Student: The target is a thioredoxin family protein from Bacillaceae: MDKVYFYTKENCSLCDDAEAFLEMFQQDYEFEIEKRDIYTNDDWLEKYHLLIPVITIKDIELDCEHVDYGTLQRTIEDNLPIRKR

The starting nanobody, numbered sequentially along its chain, is: QVQLVESGGGSVQAGGSLRLSCAASGNTSSILALGWFRQAPGKEREGVAALDFEEDSTYYADSVKGRFTVSLDNAKNTVYLQMNSLKPEDTALYYCAARVLEYDDDPGRDKARLYWGQGTQVTVSA

Folding the sequences together gives this model.
Amino acid sequence: MDKVYFYTKENCSLCDDAEAFLEMFQQDYEFEIEKRDIYTNDDWLEKYHLLIPVITIKDIELDCEHVDYGTLQRTIEDNLPIRKR
Amino acid sequence: QVQLVESGGGSVQAGGSLRLSCAASGNTSSILALGWFRQAPGKEREGVAALDFEEDSTYYADSVKGRFTVSLDNAKNTVYLQMNSLKPEDTALYYCAARVLEYDDDPGRDKARLYWGQGTQVTVSA
């Protein structure tokens, strides 16, 4: 199953919005969400502080300026399989 | 729109000190965080220190803990980076950055925007 990496932190309303978008798309597309709290890993914090939410899909990285409903939808549609029901 | 202007860079001998300033102007009421990144030639940009206004907390990279201090002057909308015990490895172009909450009128969705200063060079001689 494909993984989508979600770099986030606690008390981040924009991160919560991004998580909600991912959970909504997960209803129609087949992927796992791997949540990565940047404050638990020094490498993630050094790379991504101020940039969160950051979502990685395949080789594509979307930072806080690019994590919105439309961009995320197009990126998921282009790269992840439709969920079979 | 937010503008960030850095100052205070320069050349110093190892063990020396510098203080960087980052003055924020424009629509500053929606700034969620202010911080410092740095980039040495041929290397990836890395985070140095930041103030997170959502958490009312401060972050420092391990490589600078105990040597660098970030502080804020609210009256001037200016963040400072006090750099002590400087090492040649600290040589880099230092950027101020702001994470700003901005509305997207169409379709009415809130969004974060990143604003970057032009950078200020810090050079530390052995």

Tutor: Every structure and effect on binding here comes from computation, not experiment.

Student: Is L32T/Y59L/R99G likely to gain or lose affinity against the starting design, our reference?

Tutor: Likely to lose it. In the reference, binder Tyr59 in CDR2 rests on target Leu45 and His49, while Arg99 in CDR3 lies against target Leu50 and hydrogen-bonds to the Ile52 backbone. Leu32 in CDR1 only grazes target Leu14. Smaller side chains may cover less of this surface, but the mutant has no reliable pose to inspect.

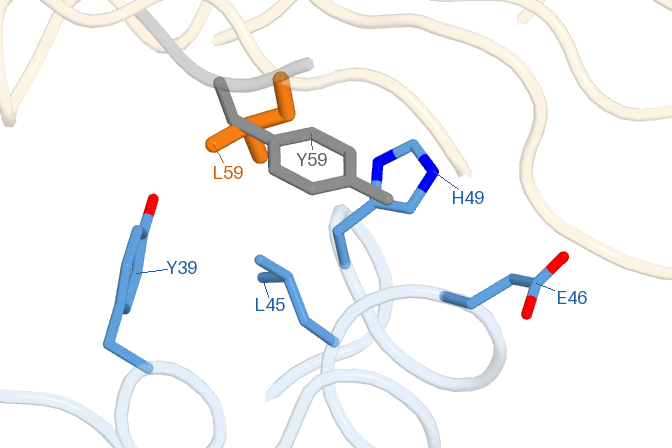
Y59L beside target Leu45 and His49, with the old side chain gray, the new one orange and target residues blue. In every panel, a dashed line is a polar contact in that particular model; the text follows the consensus of the predictions, so the two can differ.

Student: Is the nanobody a worse binder after L34I/K111T/L114I?

Tutor: No, it is predicted to bind about the same. In CDR3, Ile114 keeps leucine's packing on target Leu51, Cys64 and Glu65, and its backbone hydrogen bond to Glu65. Binder position 34 stays peripheral. Thr111 gives up lysine's salt bridge to target Asp68 and hydrogen bond to the Glu65 backbone, so those seem dispensable here.

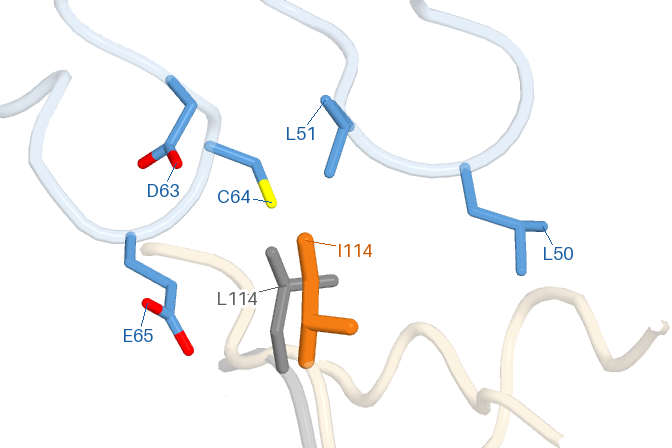
L114I beside target Leu51, Cys64 and Glu65.

Student: E55R/R113K: good idea or bad idea for binding?

Tutor: Neither, as predicted binding holds steady. Binder Glu55 forms a salt bridge with target Lys9 and a hydrogen bond with Asn11; arginine instead lies against Lys9 and Tyr39. Binder Lys113 loses arginine's salt bridge to target Glu65. New packing may offset the lost polar contacts.

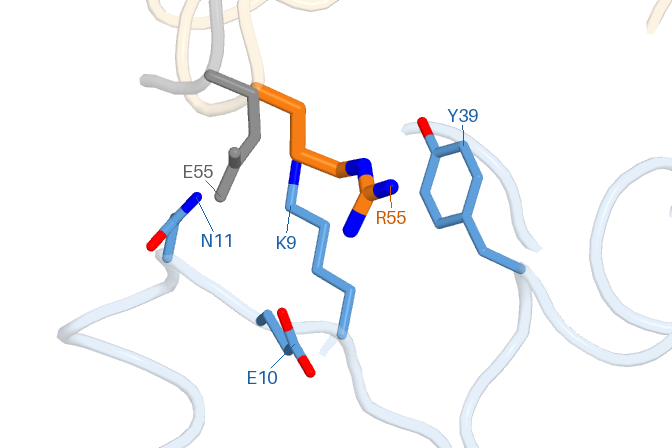
E55R near target Lys9, Asn11 and Tyr39.

Student: Is E54T/Y59G/L114A a stronger binder than the reference, or a weaker one?

Tutor: A much weaker one, by prediction, with no dependable pose. The binder loses the Glu54 charge that pairs with target Lys9, the Tyr59 ring on target Leu45 and His49, and most of the side chain against target Leu51. Any of these losses could matter.

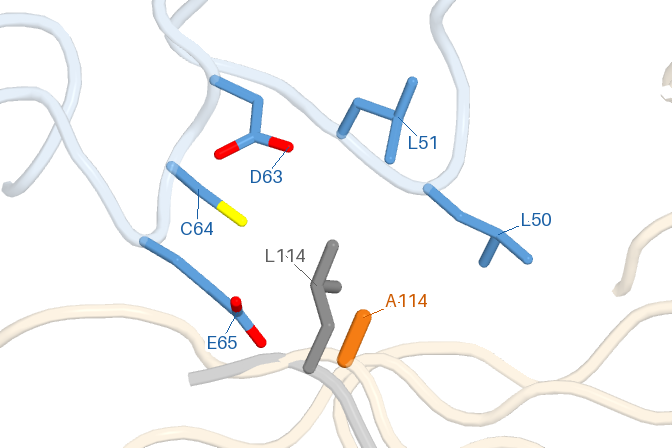
L114A beside target Leu51, Cys64 and Glu65.

Student: Does E55W/K111F sacrifice binding strength?

Tutor: No, predicted strength is preserved. Binder Trp55 trades glutamate's polar bonds for packing on target Lys9, Glu10 and Tyr39. Phe111 only brushes target Leu14, leaving Asp68 without its lysine partner, though binder Arg109 now touches that aspartate. Both replaced positions appear tolerant in this reference.

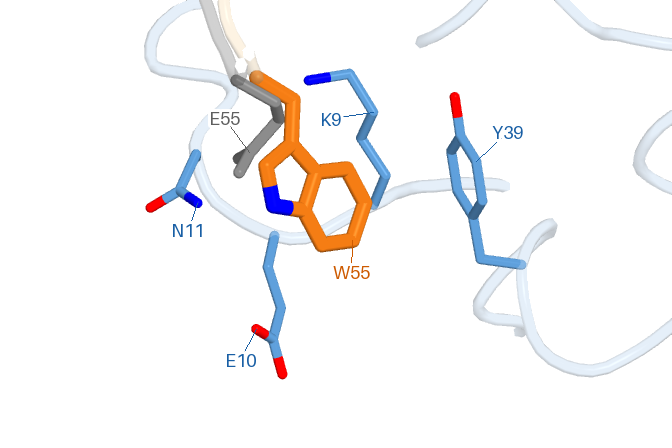
W55 from the E55W replacement near target Lys9, Glu10 and Tyr39.

Student: Would you expect L34N/L114I to destabilise the complex?

Tutor: No, stability likely stays the same. Binder Asn34, like leucine, hardly reaches target Leu50. Ile114 again preserves leucine's contacts and this time also meets target Leu50, as suits a similarly sized aliphatic side chain.

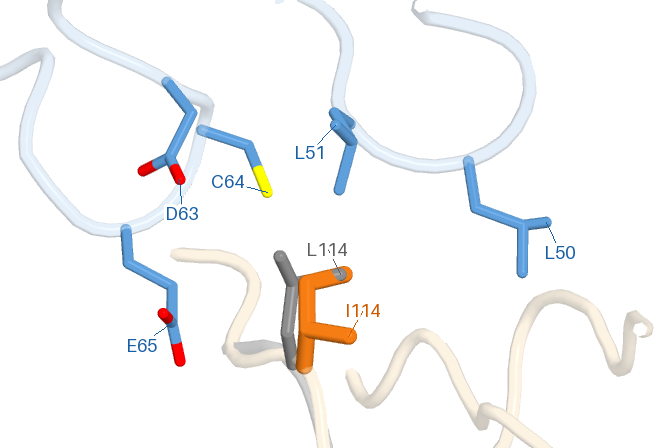
L114I beside target Leu50, Leu51 and Glu65.

Student: Is D52T/R99S likely to gain or lose affinity?

Tutor: Likely neither. Binder Asp52 and Glu54 both lose their salt bridges to target Lys9, although Glu54 finds a hydrogen bond to target Ser13. Ser99 gives up arginine's packing on target Leu50 and its bond to the Ile52 backbone. The contacts don't explain why so much loss is tolerated.

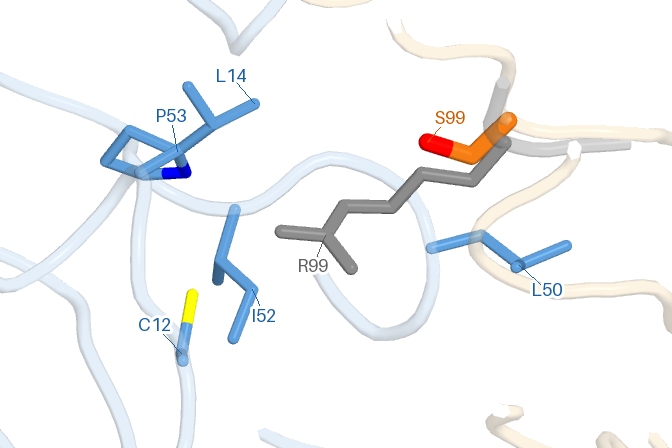
R99S near target Leu50 and Ile52.

Student: Is the nanobody a worse binder after G35S/L114F?

Tutor: Yes, it is predicted to bind far worse, and no pose is trustworthy. Binder Gly35 in CDR1 sits at the edge of target Leu50, where a side chain may not fit. Phenylalanine could also be too bulky for Leu114's place against target Leu51 and Cys64.

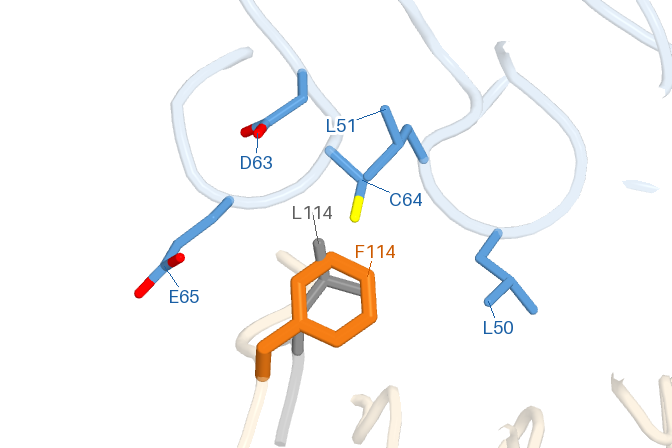
L114F beside target Leu50, Leu51 and Cys64.

Student: G35L/L101V: good idea or bad?

Tutor: Bad, with a steep predicted drop and no settled pose. Valine shortens the CDR3 side chain resting on target Leu14, and leucine adds bulk near target Leu50. Two large losses now share a replacement of binder Gly35, suggesting that space there is tight.

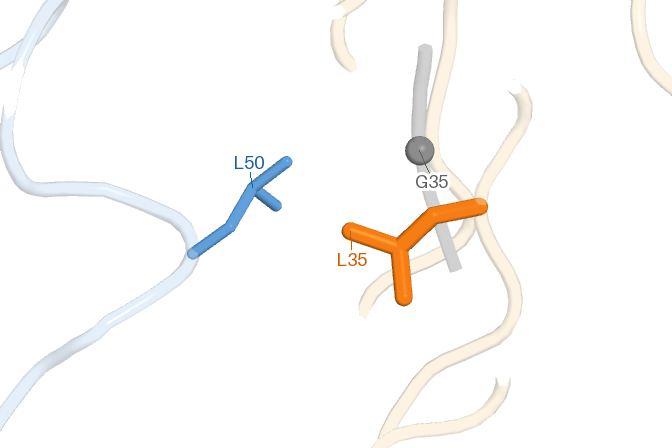
G35L beside target Leu50.

Student: Is P107A/R109Q a stronger binder or a weaker one?

Tutor: A much stronger one in the predictions, and it becomes the reference. In CDR3, Pro107 has no lasting target contact and Arg109 only skims target Phe21. Now Ala107 packs against target Asp68, while Gln109 lies against Phe21 and Asp68 and hydrogen-bonds to the Tyr69 backbone. Removing proline may let the loop settle, and glutamine's amide suits a backbone partner, but their contributions cannot be separated.

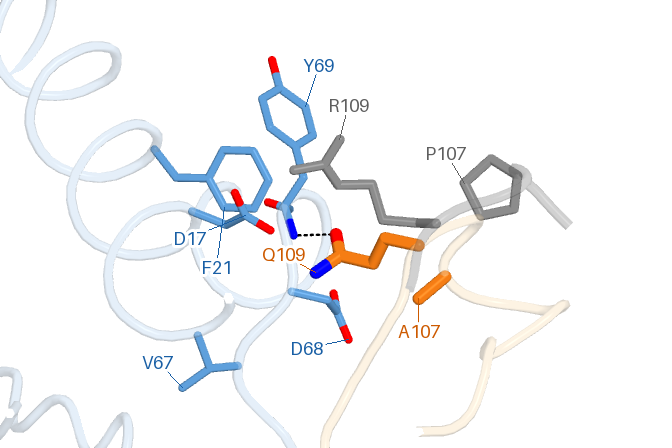
P107A and R109Q near target Phe21, Asp68 and Tyr69.

Student: Does E55R/R113K/L114V sacrifice binding strength?

Tutor: No, predicted strength improves, and this is the new reference. Binder Arg55 again swaps polar bonds for packing on target Lys9 and Tyr39, and Lys113 sits closer against target Glu65. Val114 keeps target Leu51 and the backbone bond to Glu65 but loses packing on Cys64 and Glu65. E55R/R113K is neutral in the starting design, so the gain could reflect valine, the altered CDR3, or the combination.

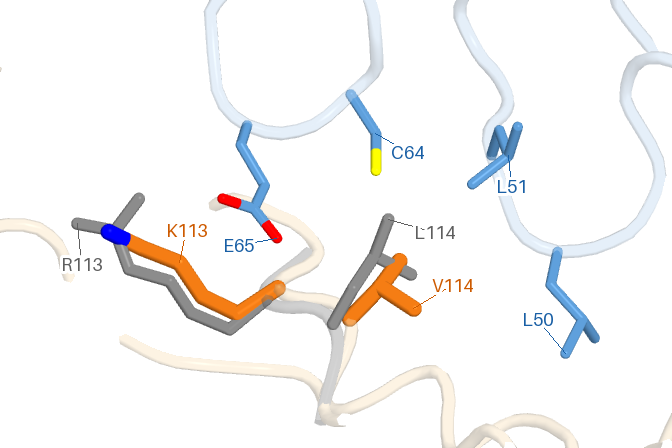
L114V and R113K near target Leu51, Cys64 and Glu65.

Student: Would you expect Y59R/E102Y to destabilise the complex?

Tutor: No, the complex is likely stabilised, so both replacements join the reference. Binder Arg59 leaves target His49 but keeps Leu45, reaches Tyr39 and forms a salt bridge with Asp42. Its long stem and charged tip plausibly suit this partly hydrophobic, partly acidic patch. Binder Ala50 now touches target His49. Tyr102 in CDR3 only grazes target Glu65, though removing a negative charge near it might also help.

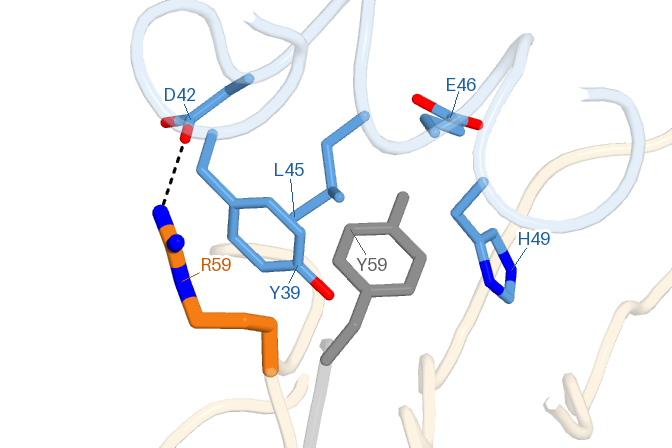
Y59R among target Tyr39, Asp42, Leu45 and His49.

Student: Is A98F/Y102S likely to gain or lose affinity?

Tutor: Likely to lose it. Binder Ala98 and Tyr102 lightly touch target Leu50 and Glu65 respectively, and neither replacement holds any contact. Elsewhere, binder Ala50 leaves target His49 and Arg59 leaves Tyr39. Bulk at the base of CDR3 may shift the binder, but the cause is uncertain.

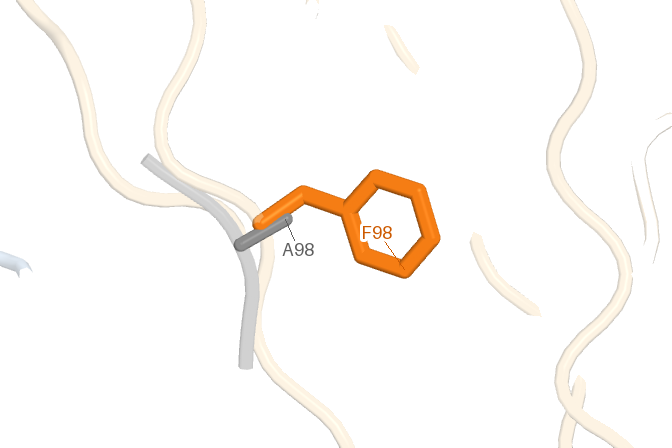
A98F, with no target residue close enough to be drawn.

Student: Is the nanobody a worse binder after A97G/Y102M/A112V?

Tutor: Yes, far worse by prediction. Binder Val112 keeps target Cys64 and reaches Leu14, but lacks alanine's backbone-to-backbone hydrogen bond with Glu65. Binder Leu101 also loses target Leu14, perhaps crowded out by valine. Met102 makes no lasting contact, and Gly97, still just touching target Leu50, might loosen the loop.

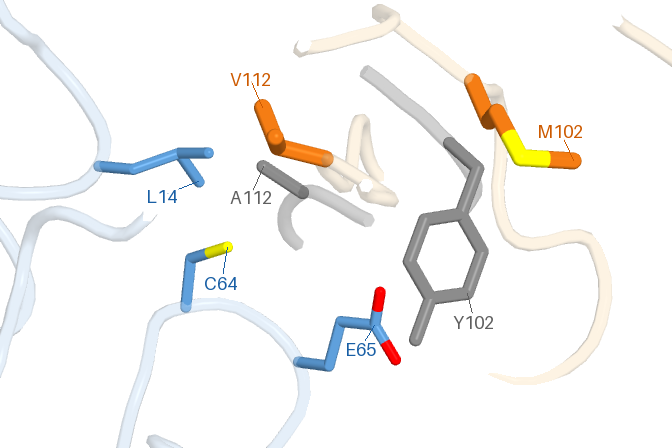
A112V and Y102M near target Leu14, Cys64 and Glu65.

Student: G35W/D110S: good idea or bad?

Tutor: Bad, as predicted binding falls sharply. The nanobody docks differently, with Trp35 on target Ala20, Phe21 and Met24, whereas glycine sits by His49 and Leu50. Binder Ser110 loses aspartate's faint contact with target Leu14. The ring probably cannot fit the original arrangement, and its new contacts don't compensate.

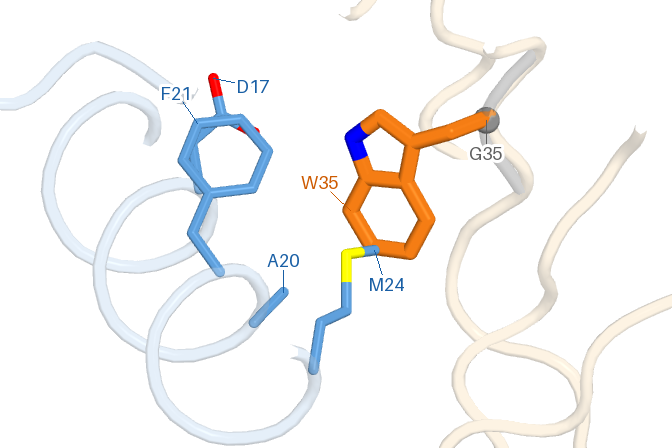
G35W with target Ala20, Phe21 and Met24, the old binder overlaid on the mutant's pose.

Student: Is R55M/K111Y a stronger binder or a weaker one?

Tutor: A far weaker one, as modelled. Binder Met55 keeps target Tyr39 and adds Lys9, Glu10 and Asn11. Tyr111, however, loses lysine's salt bridge to target Asp68, its bond to the Glu65 backbone and its packing on His66. Binder Ala107 also leaves Asp68. Threonine and phenylalanine are tolerated at 111 in the starting design, so lysine may matter more in the altered loop, though Met55 could share the blame.

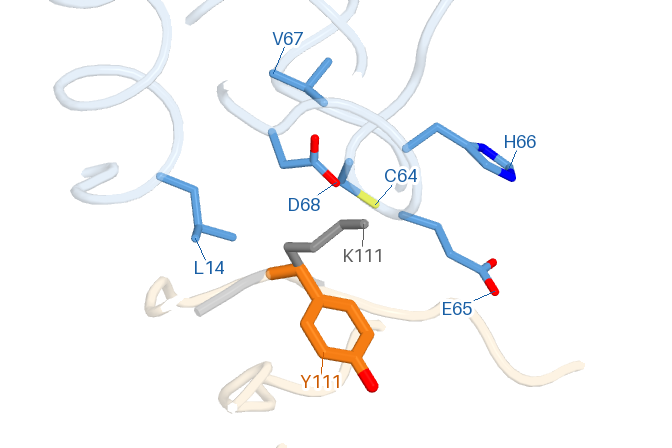
K111Y near target Glu65, His66 and Asp68.

Student: Does L34E/L101F sacrifice binding strength?

Tutor: No, it is expected to hold, and the reference stays. Binder Glu34 remains on the fringe of target His49 and Leu50, and Phe101 rests on target Leu14 as leucine does. Either large hydrophobic side chain seems to serve there.

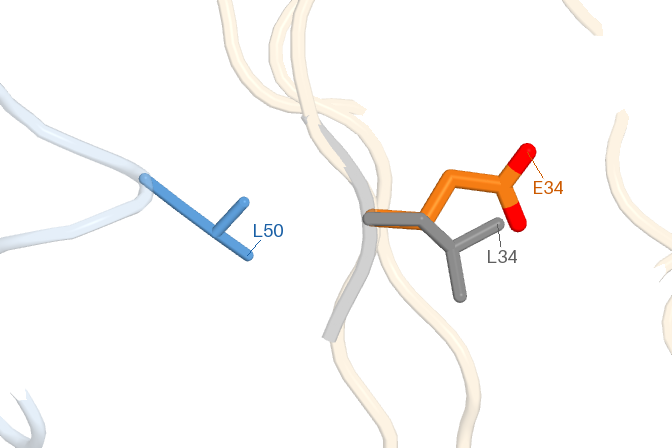
L34E near target Leu50.

Student: Would you expect R99P/A112P to destabilise the complex?

Tutor: Yes, likely by a lot, with no credible pose. In the reference, binder Arg99 contacts target Leu50 and Ile52, and Ala112 pairs its backbone with target Glu65. Proline lacks a backbone amide hydrogen and restricts the chain, so it could break that pairing or distort CDR3.

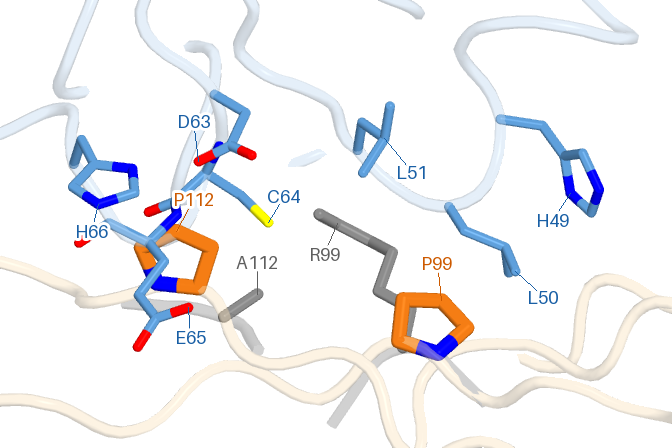
R99P and A112P overlaid on the reference pose, near target Leu50, Cys64 and Glu65.

Student: Which design comes out best overall?

Tutor: The one carrying E55R/Y59R/E102Y/P107A/R109Q/R113K/L114V, predicted to bind far better than the start, with a confidently modelled interface.

Its sequence is: QVQLVESGGGSVQAGGSLRLSCAASGNTSSILALGWFRQAPGKEREGVAALDFERDSTRYADSVKGRFTVSLDNAKNTVYLQMNSLKPEDTALYYCAARVLYYDDDAGQDKAKVYWGQGTQVTVSA

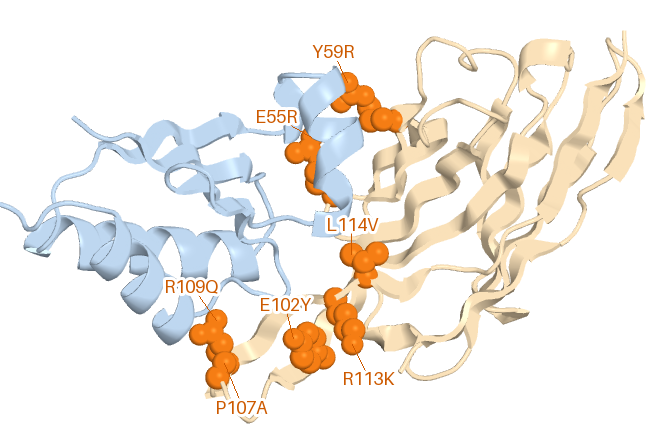
The final complex, with the target pale blue, the binder pale orange and side chains that differ from the start as orange spheres.

Student: What does this target want from a binder?

Tutor: The predictions favor a CDR3 that follows the target from Cys64 to Tyr69. In the binder, that means alanine at 107, glutamine at 109 for the Tyr69 backbone, lysine at 111 for Asp68, a small residue at 112 for backbone pairing with Glu65, and lysine at 113 for that glutamate's charge.

They also favor covering the target's leucines, with framework Phe37, Arg99 and a medium aliphatic residue at 114 around Leu50, and leucine or phenylalanine at 101 on Leu14. In CDR2, arginine at 59 suits target Tyr39, Asp42 and Leu45. Binder Asp52 and Glu54 pair with target Lys9, though those bridges appear dispensable in the starting design, and positions 34 and 55 accept varied side chains.

The predictions disfavor any side chain tried at binder Gly35, bulk at 98 or 112, proline at 99 or 112, leucine or glycine at 59, tyrosine at 111, and alanine or phenylalanine at 114. Every mutant combines replacements, so these preferences for individual positions remain inferences.